Designing a minibinder against a Prevotella DUF5110 protein

Our target is a DUF5110 domain-containing protein from Prevotella.

Target sequence: MDAYANLHIVVGKTIAVKGKASKAYFTIEPDEDDVYDKSYKVYNAHFNGVSVQYSTYAYADVLYLTINKEDYHINDYDGACDSHIKNLRHQYKKTKTGEILTLTCTKDIPLFSDNSNRRVILKKGSVLTFNVKK

Starting binder sequence: MSEELEKELEEFKKILREKLKKKGVAKEDRKAILFQVQVIFQHLSMRSDSPEEAMEKAKEFEAIMLKEVAEAKLKNKEEVKAFLKEVDSKARKL

Every structure and every effect on binding that we discuss is inferred by computation rather than observed in an experiment.

We begin with F35→M and Q38→P, both in the binder's second helix. F35 lies against target E29, Y40, K41, V42 and Y57, while Q38 touches target T27. The pair is predicted to destabilize the complex severely compared with the starting binder, which serves as the reference until something improves on it. No reliable binding arrangement emerges. Losing a broad aromatic contact could be responsible, as could placing proline within a helix, where it breaks the backbone hydrogen bonding.

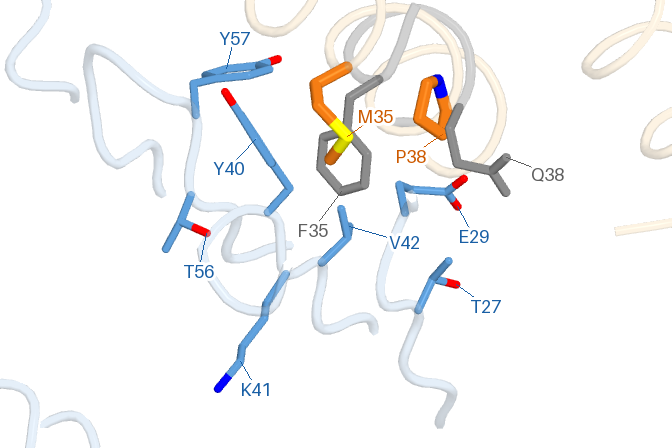
Binder F35→M and Q38→P near target T27, Y40 and Y57, with old side chains in gray, new ones in orange and target residues in blue. Throughout, dashed lines are the polar contacts of just the one model drawn; the text counts only contacts that most of the models share.

Next we take R30→H with R47→F. Binder R30 forms a salt bridge with target E32. At the far end of the same helix, R47 pairs with target D71 and hydrogen bonds to the backbone of target K69. Predicted affinity falls sharply, and the binder cannot be placed with confidence. Both substitutions take positive charge away from acidic partners, a plausible cause, though we cannot divide the blame.

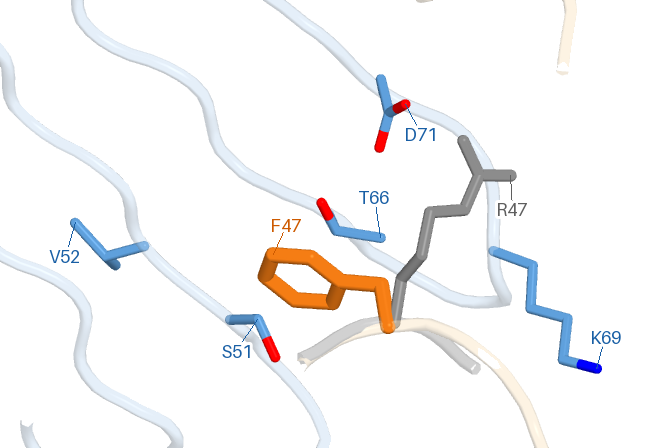
Binder R47→F, overlaid on the reference pose, near target T66, K69 and D71.

Now consider R17→G in the first helix and K85→E in the fourth. R17 makes a salt bridge with target E32, while K85 rests on target Y77 and pairs with target D78. This design comes out far behind in the prediction, with no dependable structure to inspect. Glycine removes a charged contact and may loosen the helix, and glutamate would probably repel target D78.

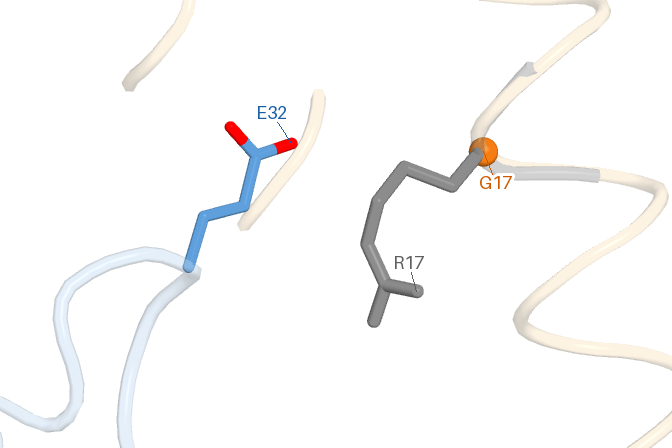
Binder R17→G, overlaid on the reference pose, beside target E32.

Within the fourth helix, we try L84→R and K93→R. L84 sits against target Y59 and Y77, and K93 touches target D114 and N115. Together they are predicted to weaken binding greatly, leaving the binder's position uncertain. Pushing a charge between two tyrosines looks more disruptive than exchanging one basic residue for another, but neither substitution is tested alone.

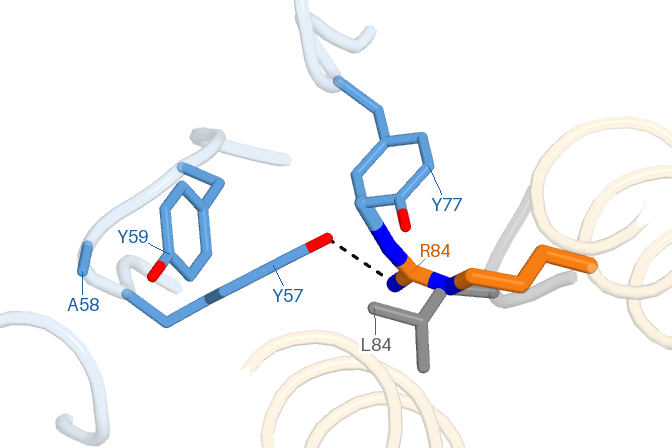
Binder L84→R among target Y57, Y59 and Y77.

Another design combines V39→N and D88→Y. In the second helix, V39 contacts target V42 and S55, and its backbone hydrogen bonds to target Q53. In the fourth, D88 hydrogen bonds to target Y64. The combination is computed to be highly unfavorable and yields no trustworthy contacts. Asparagine is a relatively poor helix former, and tyrosine may be too bulky for the space that aspartate occupies.

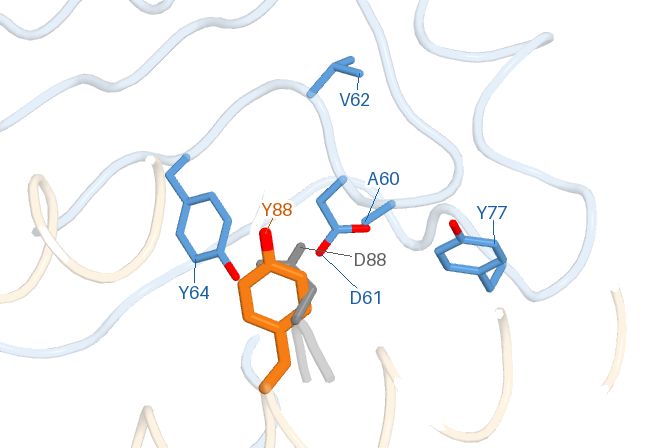
Binder D88→Y near target V62, Y64 and Y77.

What about Q42→V alone? This glutamine in the second helix hydrogen bonds to T27 and N44 on the target's strands. Predicted affinity falls steeply, and the binder finds no convincing position. Valine is short and has no polar group, so the loss of those hydrogen bonds is a likely explanation.

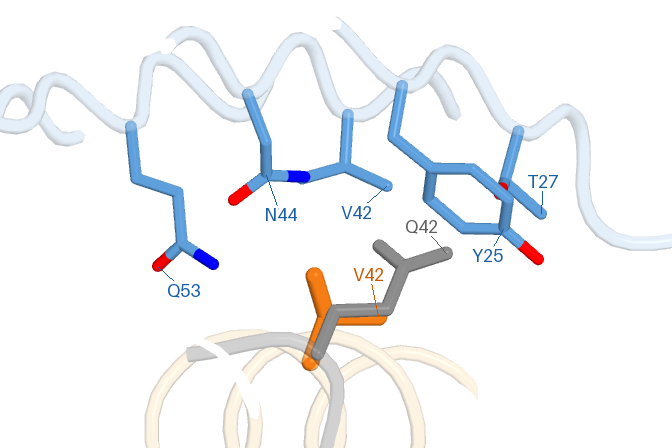
Binder Q42→V facing target Y25, T27 and N44.

We turn to F35→V with V39→L, a helical turn apart. F35 covers the target patch around Y40, V42 and Y57, and V39 meets target V42 and S55. The pair is predicted to destabilize the complex greatly. Without a credible pose, we can only suggest that valine covers too little of the aromatic patch, that leucine crowds the neighboring site, or both.

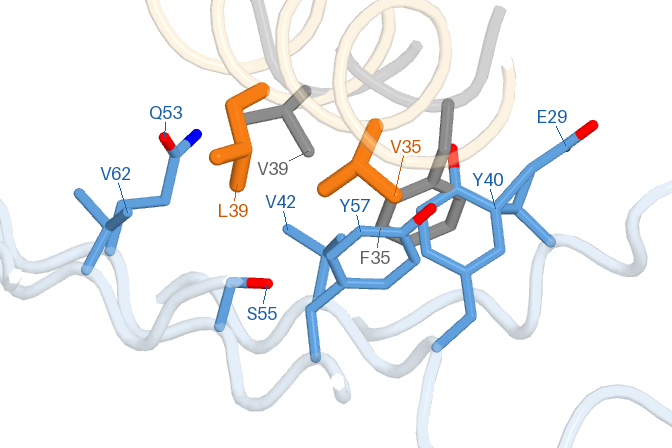
Binder F35→V and V39→L near target Y40, V42, S55 and Y57.

Earlier in that helix comes A32→F, where the alanine touches target Y40. This design comes out well behind in the prediction, by a large margin, and its placement is unresolved. An aromatic ring might seem a natural partner for tyrosine, but the helix probably passes too close to the target here to accommodate one.

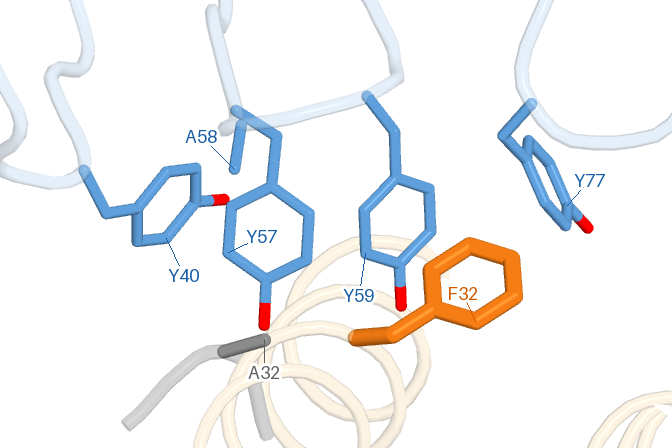
Binder A32→F near target Y40, Y57 and Y59.

With Q42→K, we again replace the glutamine that hydrogen bonds to target T27 and N44. The substitution is predicted to weaken binding drastically, and no clear binding mode appears. Lysine has reach, but it is charged and can only donate hydrogen bonds. Taken with the valine result, this suggests that the site prefers a neutral amide that can both donate and accept.

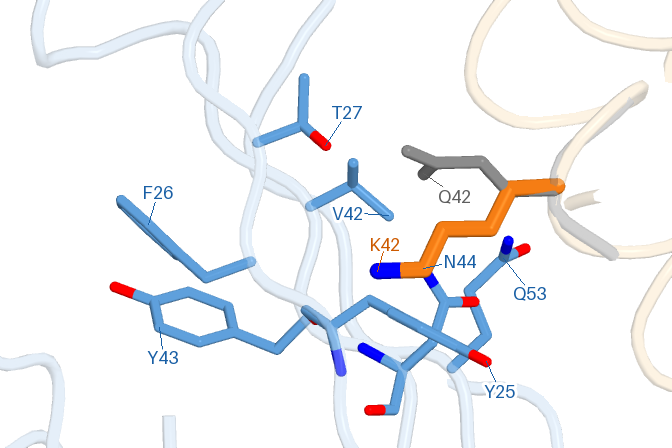
Binder Q42→K, overlaid on the reference pose, near target Y25, T27 and N44.

Now take R47→K, at the arginine that engages target D71 and the backbone of target K69. Predicted affinity rises. Lysine keeps both interactions and also lies against target T66, K69 and D71, while binder M46 gains contact with target S51. The slimmer side chain may settle more closely while supplying the same charge. We carry K47 forward in the new reference.

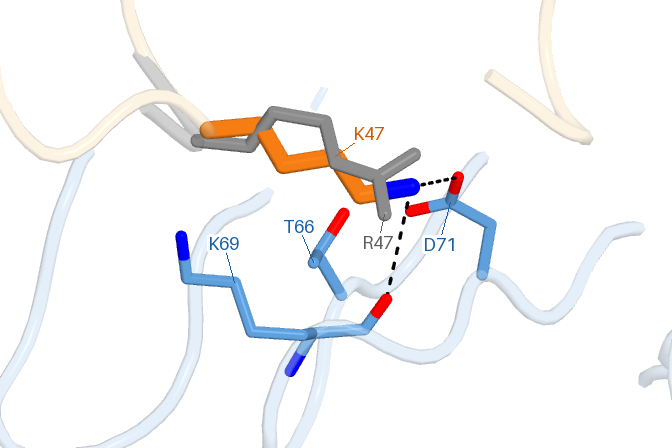
Binder R47→K beside target T66, K69 and D71.

On that background we make R30→L and D88→F. R30 pairs with target E32, and D88 hydrogen bonds to target Y64 while touching target Y77. The design is computed to be strongly unfavorable, with no well-defined complex. Both substitutions trade a polar interaction for hydrophobic surface, which apparently does not compensate at one or both sites.

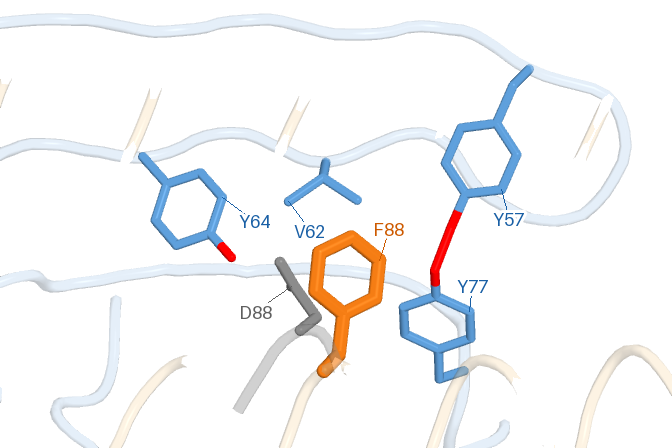
Binder D88→F near target Y57, Y64 and Y77.

Next is V39→A. The valine contacts target V42 and S55, with a backbone hydrogen bond to target Q53. This substitution is predicted to stabilize the complex. Alanine keeps the hydrogen bond and the V42 contact, binder F35 now reaches target S55, and binder A32 shifts from target Y40 to Y57. A small, helix-friendly residue may let the helix seat better, which would also fit the earlier designs containing asparagine or leucine here. A39 joins K47 in the reference.

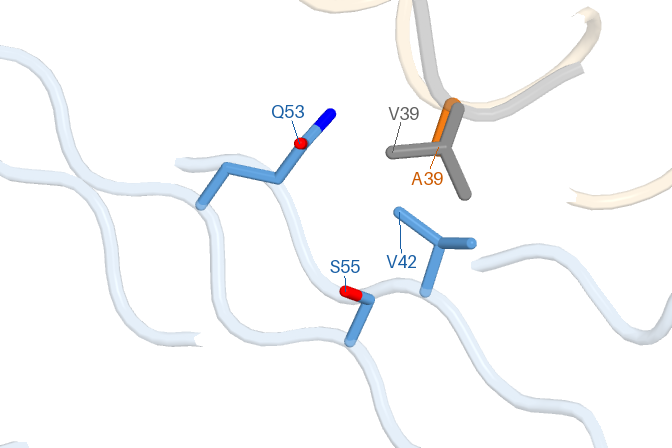
Binder V39→A facing target V42, Q53 and S55.

We then pair Q38→L with H43→R, both in the second helix. Q38 touches target T27 and E29, and H43 hydrogen bonds to target D71. The design comes out ahead in the prediction. Leucine keeps the same neighbors, while arginine lies against target Q53 and Y64 and hydrogen bonds to both. Binder A39 loses contact with target V42, as does binder K93 with target D114. Arginine's reach or leucine's preference for helices could explain the gain, and we cannot separate them. Both enter the reference.

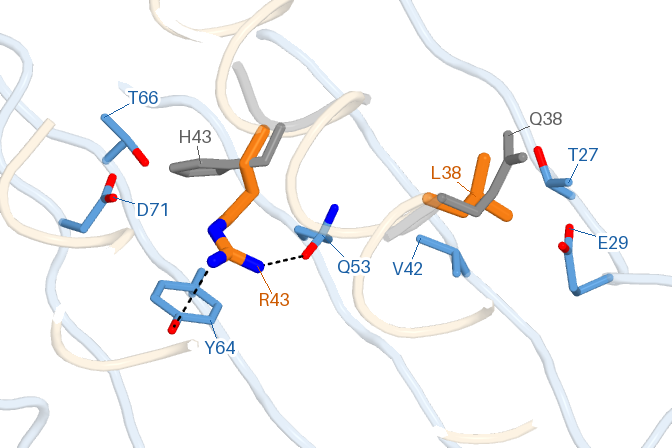
Binder Q38→L and H43→R near target T27, E29, Q53, Y64 and D71.

In the first helix we try K13→V and R17→V, replacing residues that form salt bridges with target E29 and E32, respectively. Predicted affinity falls a long way. V13 has no lasting contact with the target, and V17 only grazes E32. Other contacts disappear too, including the hydrogen bond from binder R43 to target Y64. The long basic side chains may therefore help hold the wider interface in position, and the reference keeps them.

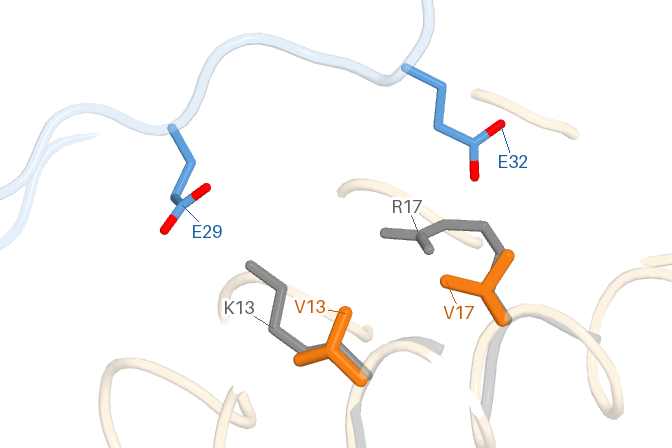
Binder K13→V and R17→V opposite target E29 and E32.

Consider K47→H. The lysine touches target T66, hydrogen bonds to the backbone of target K69 and pairs with target D71. The substitution is predicted to destabilize the complex severely. Histidine retains only the T66 contact, and a salt bridge from binder E53 to target K69 also vanishes. Being shorter and mostly uncharged, histidine probably cannot serve D71 as lysine or arginine can.

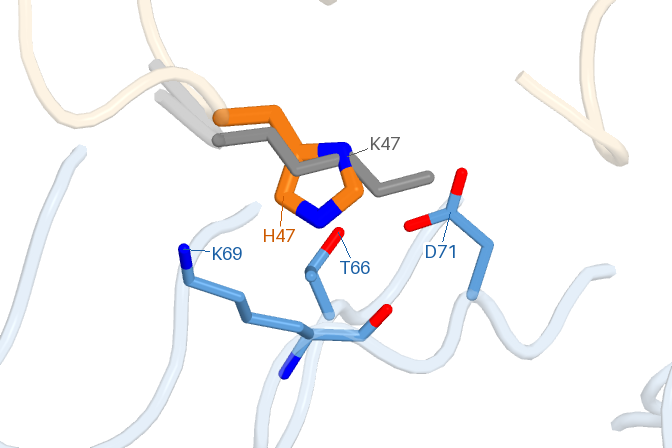
Binder K47→H beside target T66, K69 and D71.

With R30→K, we exchange the arginine that pairs with target E32 for another basic residue. This design comes out behind in the prediction. Lysine makes no persistent target contact, and binder R17 and K27 also lose their contacts with E32. Charge alone seems insufficient here. Arginine's longer reach and broad charged tip may hold that target loop where the other side chains can meet it.

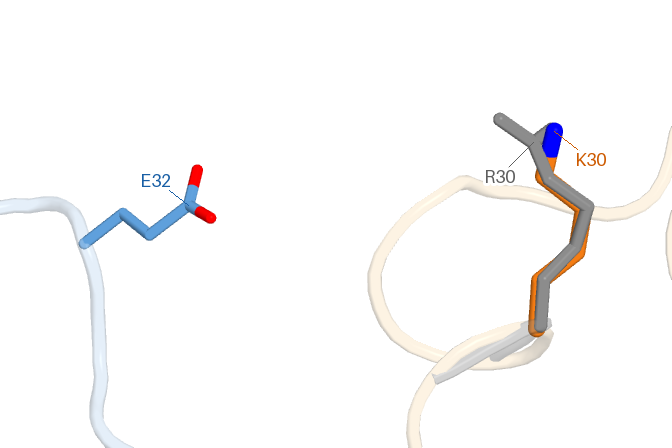
Binder R30→K opposite target E32.

Now we combine K47→R with S89→K. K47 engages target T66, K69 and D71, while S89 in the fourth helix hydrogen bonds to target D114. The pair is predicted to weaken binding. Arginine keeps the D71 salt bridge but loses T66 and K69, binder E53 again parts from target K69, and the new lysine scarcely reaches D114. The result agrees with the earlier preference for lysine at binder position 47, so the separate effect of S89→K remains unknown.

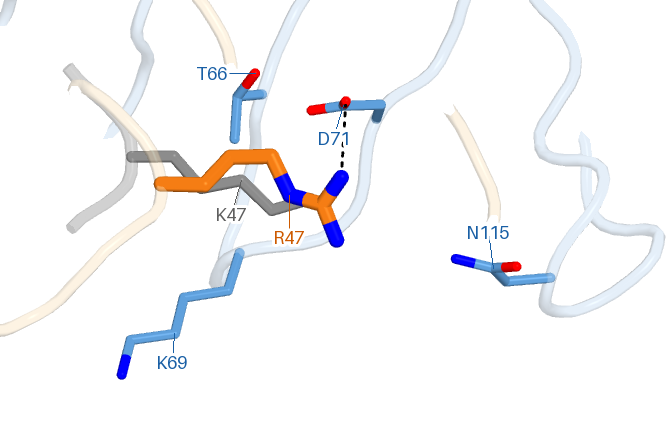
Binder K47→R near target T66, K69 and D71.

The best design overall thus carries Q38→L, V39→A, H43→R and R47→K. It comes out far ahead of the starting binder in the prediction, and its interface is modelled with confidence.

Final binder sequence: MSEELEKELEEFKKILREKLKKKGVAKEDRKAILFQVLAIFQRLSMKSDSPEEAMEKAKEFEAIMLKEVAEAKLKNKEEVKAFLKEVDSKARKL

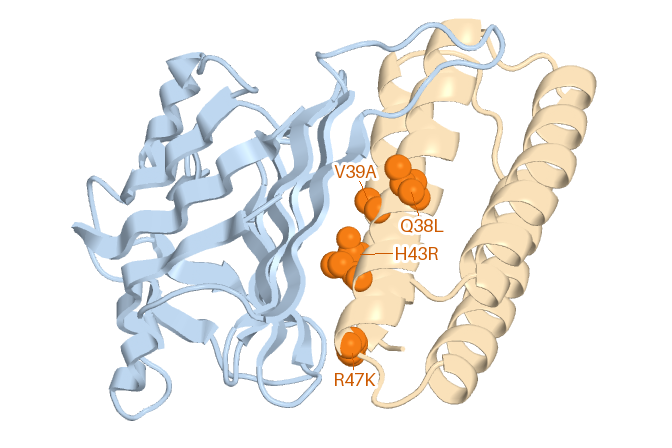
The whole final complex, with the target in pale blue, the binder in pale orange and the side chains that differ from the start as orange spheres.

So what does this target want from a binder? The predictions favor a second helix that fits closely against the target's strands. Along that helix, they favor aromatic F35 over target Y40, V42 and Y57, small residues at positions 32 and 39, and the amide of Q42 facing target T27 and N44. Binder L38 and R43 are favored as a pair, with the arginine reaching target Q53 and Y64.

Around this center, the predictions favor basic side chains matched to each acidic site: binder K13 for target E29, binder R17 and R30 for target E32, and binder K47 for target D71. Shape matters along with charge, since arginine is preferred at position 30 and lysine at position 47. The fourth helix adds hydrophobic L84 against the target's tyrosines and K85 against target D78, although the evidence for these comes only from paired substitutions.

The predictions argue against bulk at binder positions 32 and 39, against shrinking F35 or putting proline in its helix, and against replacing Q42, with some of those warnings again resting on pairs. They also repeatedly disfavor designs that strip positive charge from positions facing the target's acidic residues.